Biochemist: The target is a PARP-type domain-containing protein from Aspergillus, with this sequence: MPSYRLEQASTGRAGCQNKECKDEKVKIAKGELRLGTWVDTERIQAFFWRHWGCVTPRIIASLNENLGDDDEKDYEQLDGFEDLTPENQEKVKKALEQGHVDDKEWKGDIEMNRPGKNGFRKRGSKKKTAAAEVCLTITTM

The starting minibinder is: QNAYENGYTFKDLSKETFNELMKYYNLYKDTDDLFEMMYYIDNFIRILEKVGAGKYFIFFLLYEGFGIDQDDIPEDIYEQIKKDFLEYLQ

Predicted starting complex, target first:
Amino acid sequence: MPSYRLEQASTGRAGCQNKECKDEKVKIAKGELRLGTWVDTERIQAFFWRHWGCVTPRIIASLNENLGDDDEKDYEQLDGFEDLTPENQEKVKKALEQGHVDDKEWKGDIEMNRPGKNGFRKRGSKKKTAAAEVCLTITTM
Amino acid sequence: QNAYENGYTFKDLSKETFNELMKYYNLYKDTDDLFEMMYYIDNFIRILEKVGAGKYFIFFLLYEGFGIDQDDIPEDIYEQIKKDFLEYLQ
Repeated sequence: MPSYRLEQASTGRAGCQNKECKDEKVKIAKGELRLGTWVDTERIQAFFWRHWGCVTPRIIASLNENLGDDDEKDYEQLDGFEDLTPENQEKVKKALEQGHVDDKEWKGDIEMNRPGKNGFRKRGSKKKTAAAEVCLTITTM
Repeated sequence: QNAYENGYTFKDLSKETFNELMKYYNLYKDTDDLFEMMYYIDNFIRILEKVGAGKYFIFFLLYEGFGIDQDDIPEDIYEQIKKDFLEYLQ
């Protein structure tokens, strides 16, 4: 089971690991509600962050599995939940109860923001200019 | 005393090594799978360690490439690496 953490972002420097955010190098603003997944390999130990609006229904299902399947969920078992603002605590509770983040917060296509879905967009016809894109994505900062 | 503190700079980064790093960066970009991303980033770091890049060189590329904001780089060192990176690319 993945280890998760909830927080209002402590800096504005971390990138969002959602694929569209990676493509655009979008950062998570300081104070913004975000979900971290703990990564631990031979060479890196770090949280991979996502904007709350980039948390897919499949990720919400995974969070629910960590809480168990009973009717009395102890949300304070979620790392960092107790330190969230009351407004953000309610956002998280609602998402866990309904199985997806609120449509107003969601950054993708609404139809992808339903239980069982994973991803942001229906299949699209994006054209790729791979060579130019590769060079530019490393150089932009 | 800087020169990214162990002496390895962008002047030492071969085109062949850069192309290998770019391969793993592009693989990371193109996947939504957490374990694949972990594997590609781990290999990216392995290549940098193999060629002798210092910690701040590696931290810079983790931040700029992968959005990993975990490690501090002194601001003067960061600005020097960023300047050299831009010159390396053009």

Structural biologist: All structures here are predicted, and each verdict on binding comes from scoring those modelled interfaces rather than from measurement.

Biochemist: How does the first step, Phe35→Glu/Phe59→Tyr in the binder, turn out?

Structural biologist: It scores above the start and becomes the parent sequence, on which further mutations are made. Neither position 35 in helix 2 nor 59 in helix 3 has a steady target contact before or after, so contacts don't explain the gain, and neither mutation can be credited alone.

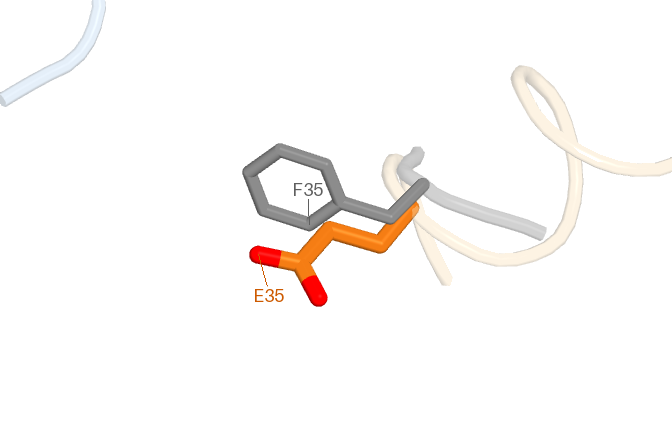
Phe35→Glu, with no target residue near enough to draw; close-ups show the old side chain in gray, the new in orange and target residues in blue. Each close-up shows one of several predicted models, with close polar atoms joined by dashes; the text follows the consensus of the predictions, so the two can differ.

Biochemist: What about Tyr25→Lys, in helix 1?

Structural biologist: That scores far below the parent sequence. The tyrosine only grazes target Lys25, and the lysine only grazes target Met141. However, binder Tyr28 stops packing against target Gln17, so Tyr25 may help position its neighbour.

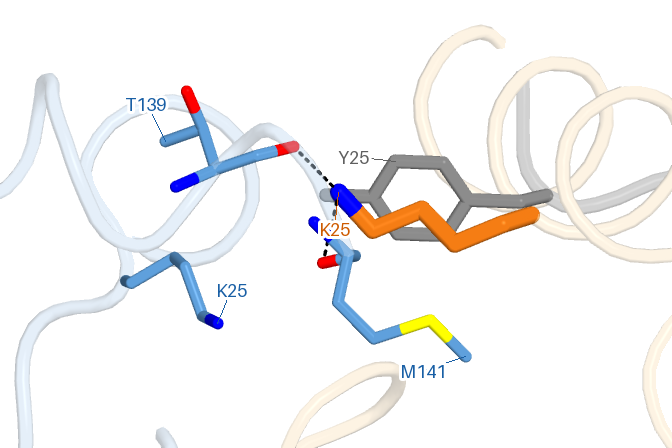
Tyr25→Lys, with target Lys25, Thr139 and Met141.

Biochemist: And Leu34→Glu, in helix 2?

Structural biologist: It scores below the parent sequence. Leucine rests against target Phe48, whereas glutamate hydrogen-bonds to target Thr37 and forms a salt bridge with target Arg50, while binder Met38 takes up contact with Phe48. The new polar bonds probably don't repay the cost of partly burying a charge in place of a hydrophobic group.

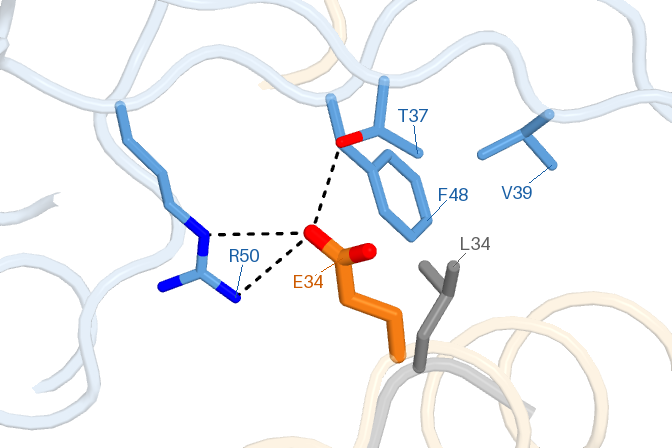
Leu34→Glu, with target Thr37, Val39, Phe48 and Arg50.

Biochemist: What happens with Asp30→Trp/Ile68→Phe?

Structural biologist: The pair scores below the parent sequence. In helix 1, Asp30 just brushes target Lys19, while tryptophan lies against the target's Lys19, Ala130 and Val134. At loop position 68, phenylalanine keeps isoleucine's contacts with target Ile44 and Phe48 and adds Ala46 and Phe47. But the binder shifts: its Met37 loses target Lys22, and its Tyr63 and Asp69 stop packing against target Arg13. Added bulk at either site may displace useful contacts.

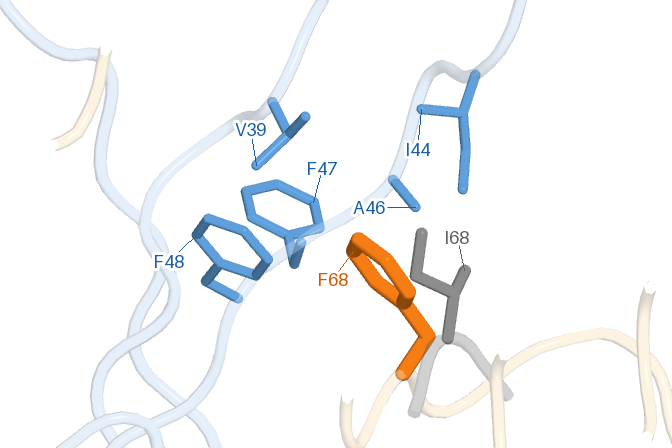
Ile68→Phe, with target Ile44, Ala46, Phe47 and Phe48.

Biochemist: How about Glu35→Met/Phe57→Met?

Structural biologist: This scores about level with the parent sequence, which stays. These positions, in helices 2 and 3, make no lasting target contact in either version. Binder Asp69 gains a hydrogen bond to target Thr11, without evident benefit.

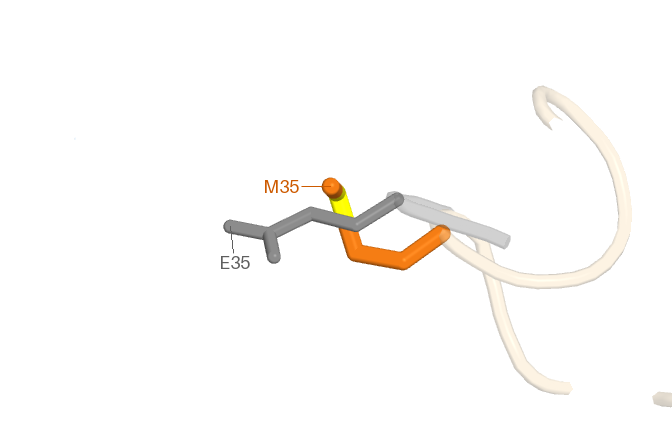
Glu35→Met, with no target residue close enough to show.

Biochemist: What does Asp69→Val/Asp71→Tyr do?

Structural biologist: It roughly ties with the parent sequence and isn't kept. Both loop aspartates give up salt bridges to target Arg13. Valine preserves the packing against target Arg13 and Ala14, and tyrosine hydrogen-bonds to the backbone of target Gln45. Binder Gln70 picks up target Ala46 and Phe47, while binder Ile45 and Ile68 lose target Ile44. Gains and losses plausibly cancel.

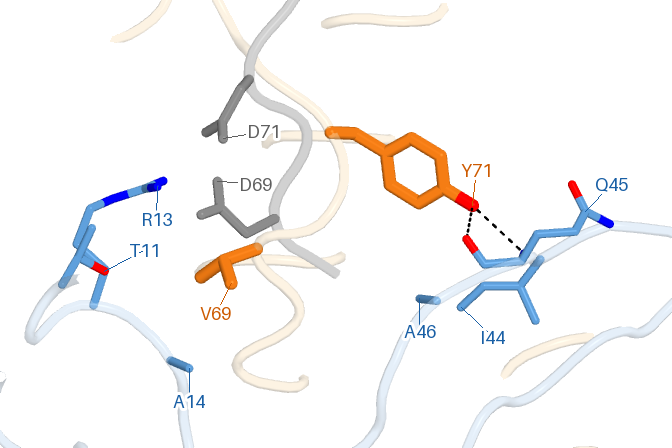
Asp69→Val/Asp71→Tyr, with target Arg13, Ala14, Ile44, Gln45 and Ala46.

Biochemist: The next step is Ile45→Trp/Glu49→Tyr. Where does it land?

Structural biologist: Far below the parent sequence. In helix 2, Ile45 sits against target Arg43 and Ile44, and Glu49 pairs with the charge of Arg43. The variant can't be placed reliably, so its contacts are unknown. Two large rings may crowd this target loop, and tyrosine can't make the salt bridge.

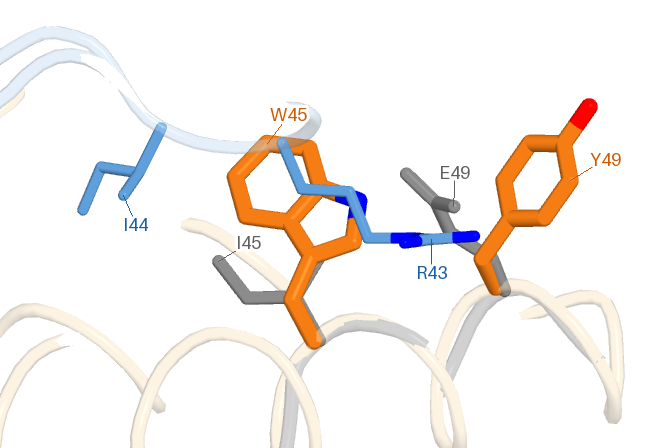
Ile45→Trp/Glu49→Tyr laid onto the parent's pose, with target Arg43 and Ile44.

Biochemist: And Gln70→Pro, in the loop after helix 3?

Structural biologist: Proline scores far below the parent sequence. The glutamine has no consistent target contact there, and proline only skims target Arg13, but binder Glu64 loses a backbone hydrogen bond to target Lys25. Proline restricts the backbone and lacks an amide hydrogen, so it may distort this stretch.

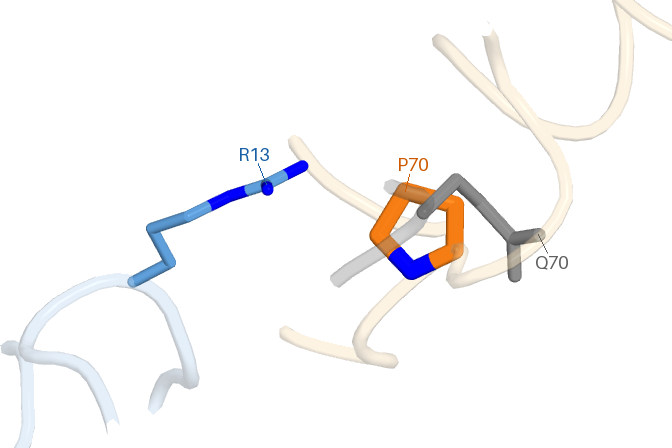
Gln70→Pro, with target Arg13.

Biochemist: What comes of Leu62→Phe, in helix 3?

Structural biologist: It scores far below the parent sequence. Leucine lightly touches target Ile44, while phenylalanine finds no steady partner. Binder Ile41 replaces binder Ile68 against Ile44, and binder Asp69 gains a hydrogen bond to target Thr11. The ring may upset the binder's own packing, but these contacts don't explain so large a drop.

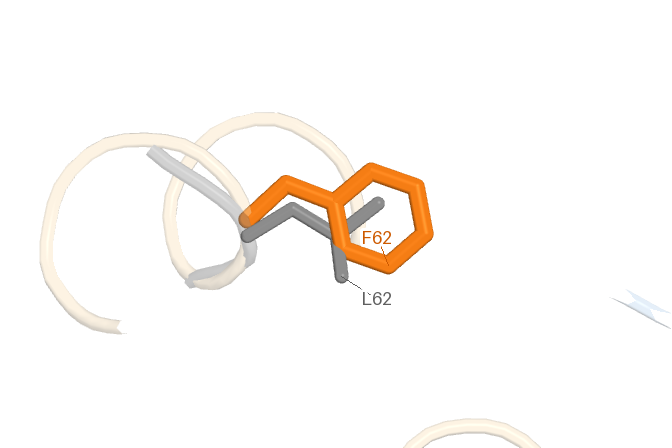
Leu62→Phe, with the old binder laid onto the new pose and no target residue near enough to draw.

Biochemist: How does Ile45→Gln fare?

Structural biologist: It also scores far below the parent sequence. Isoleucine packs against target Arg43 and Ile44, and with glutamine no trustworthy pose emerges. Along with the earlier tryptophan-containing pair, this suggests the site prefers a compact hydrophobic side chain.

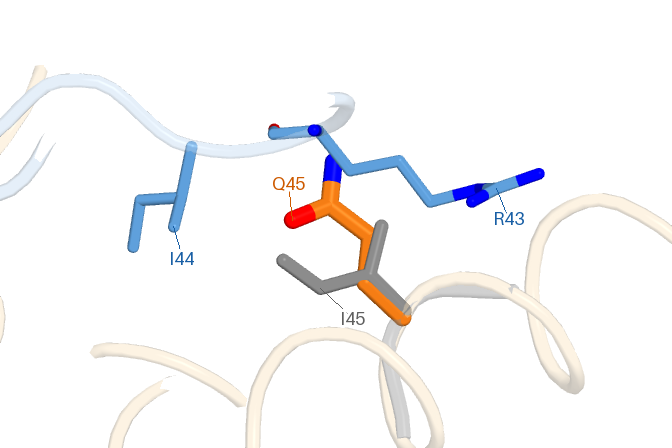
Ile45→Gln laid onto the parent's pose, with target Arg43 and Ile44.

Biochemist: What about Ile68→Asn/Asp69→Tyr?

Structural biologist: Together they score far below the parent sequence. In the parent's loop, Ile68 lies against target Ile44 and Phe48, while Asp69 contacts target Ala14 and salt-bridges to Arg13. The variant's placement is too uncertain to read. Removing a hydrophobic anchor and a charge pair could both matter, but their shares can't be separated.

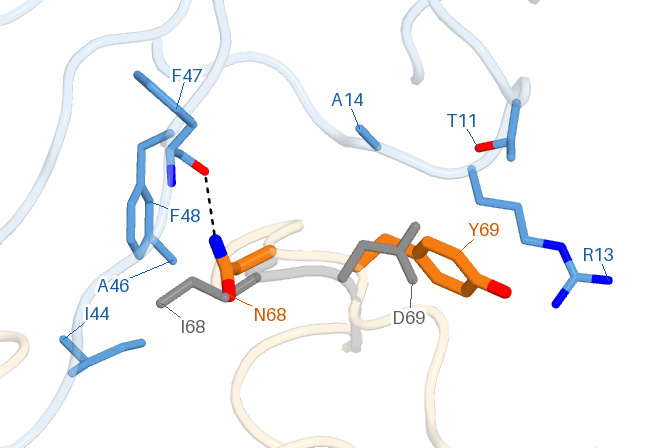
Ile68→Asn/Asp69→Tyr, with target Arg13, Ala14, Ile44 and Phe48.

Biochemist: And Tyr63→Gly/Asp69→Asn?

Structural biologist: That scores below the parent sequence. Tyr63, in helix 3, packs against target Arg13 and Lys27 and hydrogen-bonds to the Arg13 backbone, whereas glycine hardly reaches Lys27. Asparagine loses the Arg13 salt bridge and only brushes target Thr11, Arg34 and Trp49. The binder shifts, its Asp71 and Ile73 gaining hydrogen bonds to target Thr11 and Arg13, while its Tyr28 and Met37 lose packing against target Gln17 and Lys22. The new bonds seem to compensate only partly.

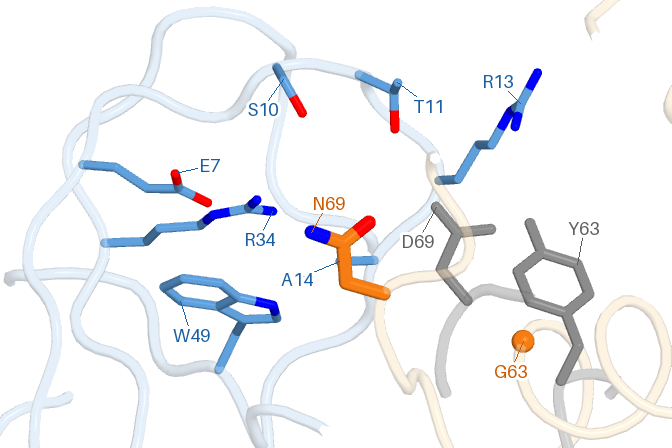
Tyr63→Gly/Asp69→Asn, with target Thr11, Arg13, Ala14, Arg34 and Trp49.

Biochemist: What does Asp69→Ala do alone?

Structural biologist: Alanine scores far below the parent sequence. The salt bridge to target Arg13 and the packing against Arg13 and Ala14 dwindle to a faint touch on Arg13. Charge may not be the whole reason, since the valine variant keeps that packing and holds level, though with a second mutation alongside.

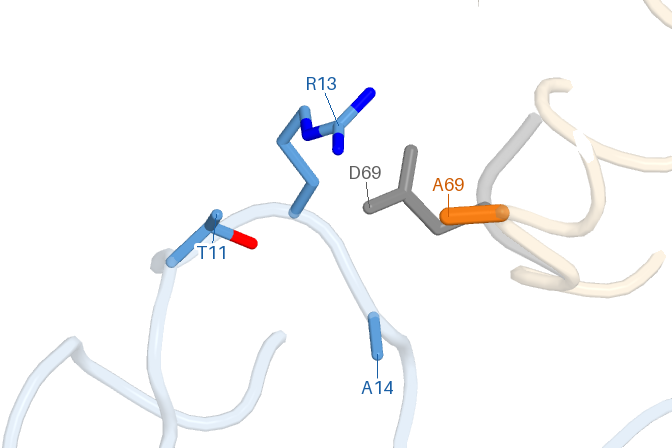
Asp69→Ala, with target Thr11, Arg13 and Ala14.

Biochemist: How about Gly67→Thr, in the same loop?

Structural biologist: This step scores far below the parent sequence. Glycine makes a backbone-to-backbone hydrogen bond with target Gly15, and threonine merely leans against that residue. A branched side chain probably hinders the close approach or backbone shape that the bond needs.

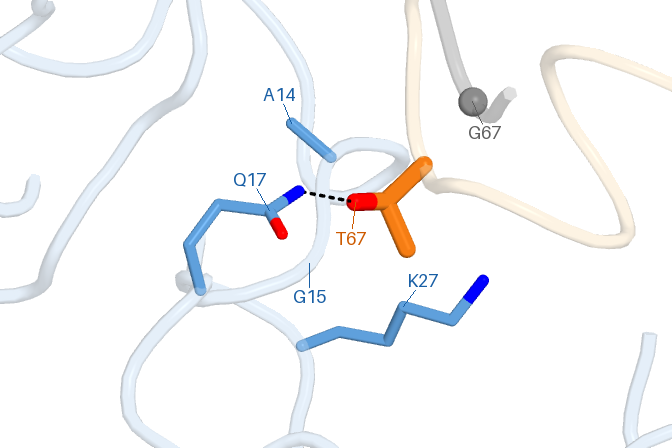
Gly67→Thr, with target Ala14, Gly15, Gln17 and Lys27.

Biochemist: Where does Tyr24→Leu/Met37→Ser come out?

Structural biologist: Far below the parent sequence. Position 24, in helix 1, has no stable target contact either way. In helix 2, methionine's packing against target Lys22 becomes a hydrogen bond from serine. That may be a poor exchange, or losing Tyr24 may unsettle the binder's fold.

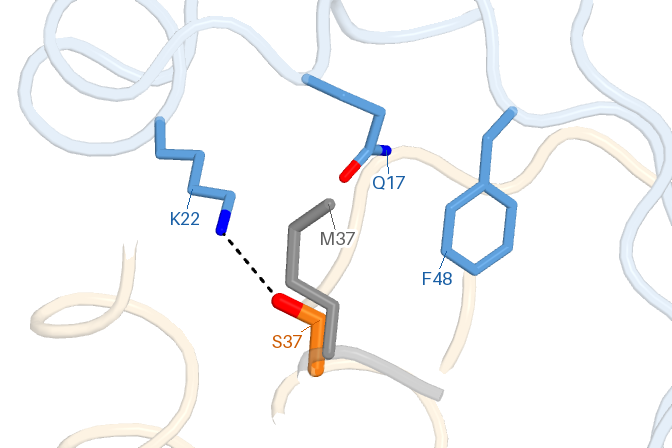
Met37→Ser, with target Gln17, Lys22 and Phe48.

Biochemist: And Asp42→Thr, in helix 2?

Structural biologist: It scores far above the parent sequence and takes its place. Aspartate hydrogen-bonds to target Thr41 and the Arg43 backbone and salt-bridges to Arg43, but sits near the like charge of target Glu42. Threonine only grazes target Val39 and Thr41, and the binder shifts. Its Asp33 gains a salt bridge with target Arg58, and its Leu34 moves from target Phe48 to Tyr4 and Thr37, while its Met37 and Met38 release target Lys22 and Thr41. Removing the aspartate may relieve repulsion and free the binder to settle into a better overall fit.

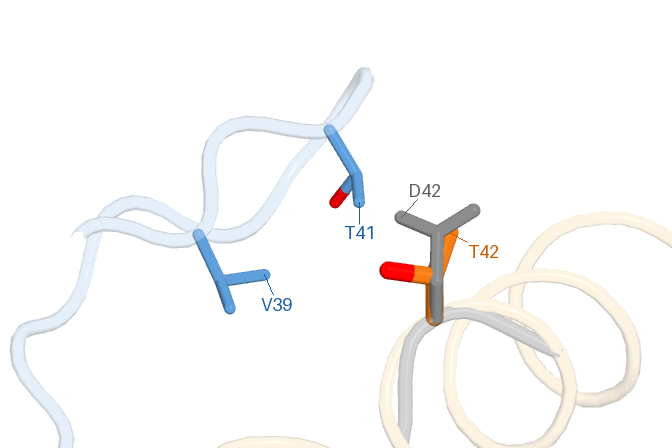
Asp42→Thr, with the old binder laid onto the new pose, beside target Val39 and Thr41.

Biochemist: What happens with Thr31→Tyr?

Structural biologist: It scores far below the new parent sequence. In the loop after helix 1, both residues make a backbone hydrogen bond to target Lys22, so the contacts leave the drop unexplained.

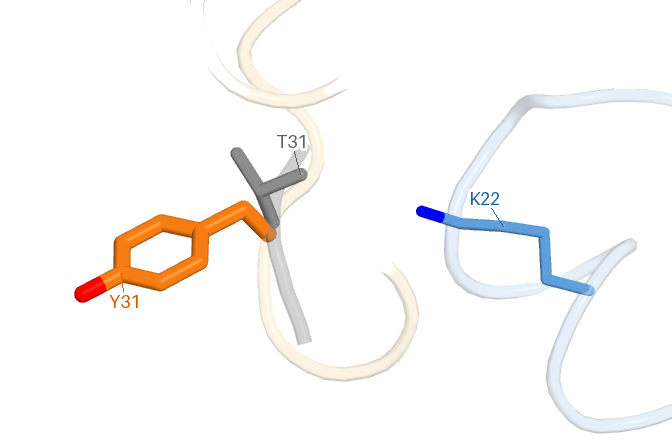
Thr31→Tyr, with target Lys22.

Biochemist: And Glu49→Lys, in helix 2?

Structural biologist: Lysine scores far below the parent sequence. Glutamate now hydrogen-bonds to target Thr41 and the backbone of Glu42 and Arg43, despite the nearby negative charge of Glu42. The variant has no dependable pose. Lysine can't accept hydrogen bonds as a carboxylate does, which probably outweighs any attraction to Glu42.

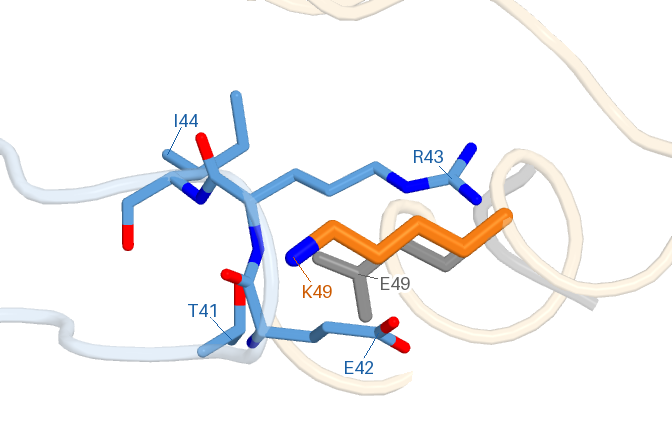
Glu49→Lys laid onto the parent's pose, with target Thr41, Glu42, Arg43 and Ile44.

Biochemist: Which design is best overall?

Structural biologist: The one carrying Phe35→Glu/Asp42→Thr/Phe59→Tyr. It scores far above the start and has a confidently predicted interface. Its sequence is: QNAYENGYTFKDLSKETFNELMKYYNLYKDTDDLEEMMYYITNFIRILEKVGAGKYFIYFLLYEGFGIDQDDIPEDIYEQIKKDFLEYLQ

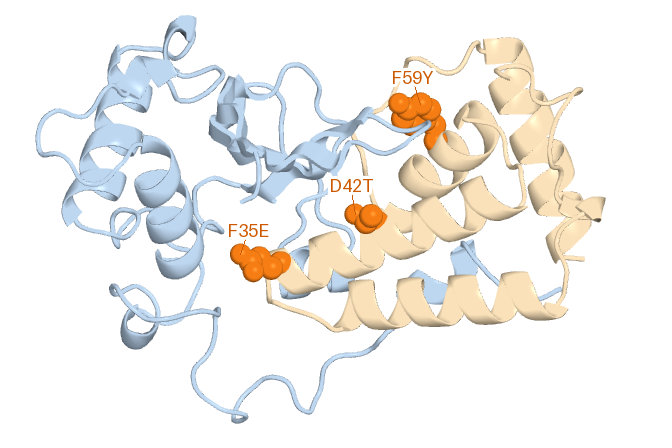
The whole final complex, with the target in pale blue, the binder in pale orange and side chains that differ from the start as orange spheres.

Biochemist: So what does this target want from a binder?

Structural biologist: The predictions favor a hydrophobic centre built mostly from medium-sized side chains. Binder Ile41, Leu62 and Ile68 cover target Phe48, binder Ile45, Ile58 and Tyr59 meet target Ile44, and binder Leu34 rests against target Tyr4, Thr37 and Ile59. In this pose, binder Tyr59 also hydrogen-bonds to the backbone of target Gln45.

Around that centre, they favor well-placed acidic residues: binder Asp69 and Asp71 at target Arg13, binder Asp33 at target Arg58, and binder Glu49 at the target loop from Thr41 to Arg43. At binder position 42, however, neutral threonine is much preferred to aspartate. Backbone hydrogen bonds complete the interface, from binder Tyr28 and Thr31 to target Lys22, binder Phe66 to target Gln17, and binder Gly67 to target Gly15.

In the binder, the predictions argue against polar replacements for Leu34 or Ile45, a ring at 62, branching at 67, alanine at 69, proline at 70 and a positive charge at 49. They also favor keeping Tyr25 and Thr31, although those side chains show little direct contact. Extra contacts at one site are a poor guide to predicted binding when they disturb the fit elsewhere.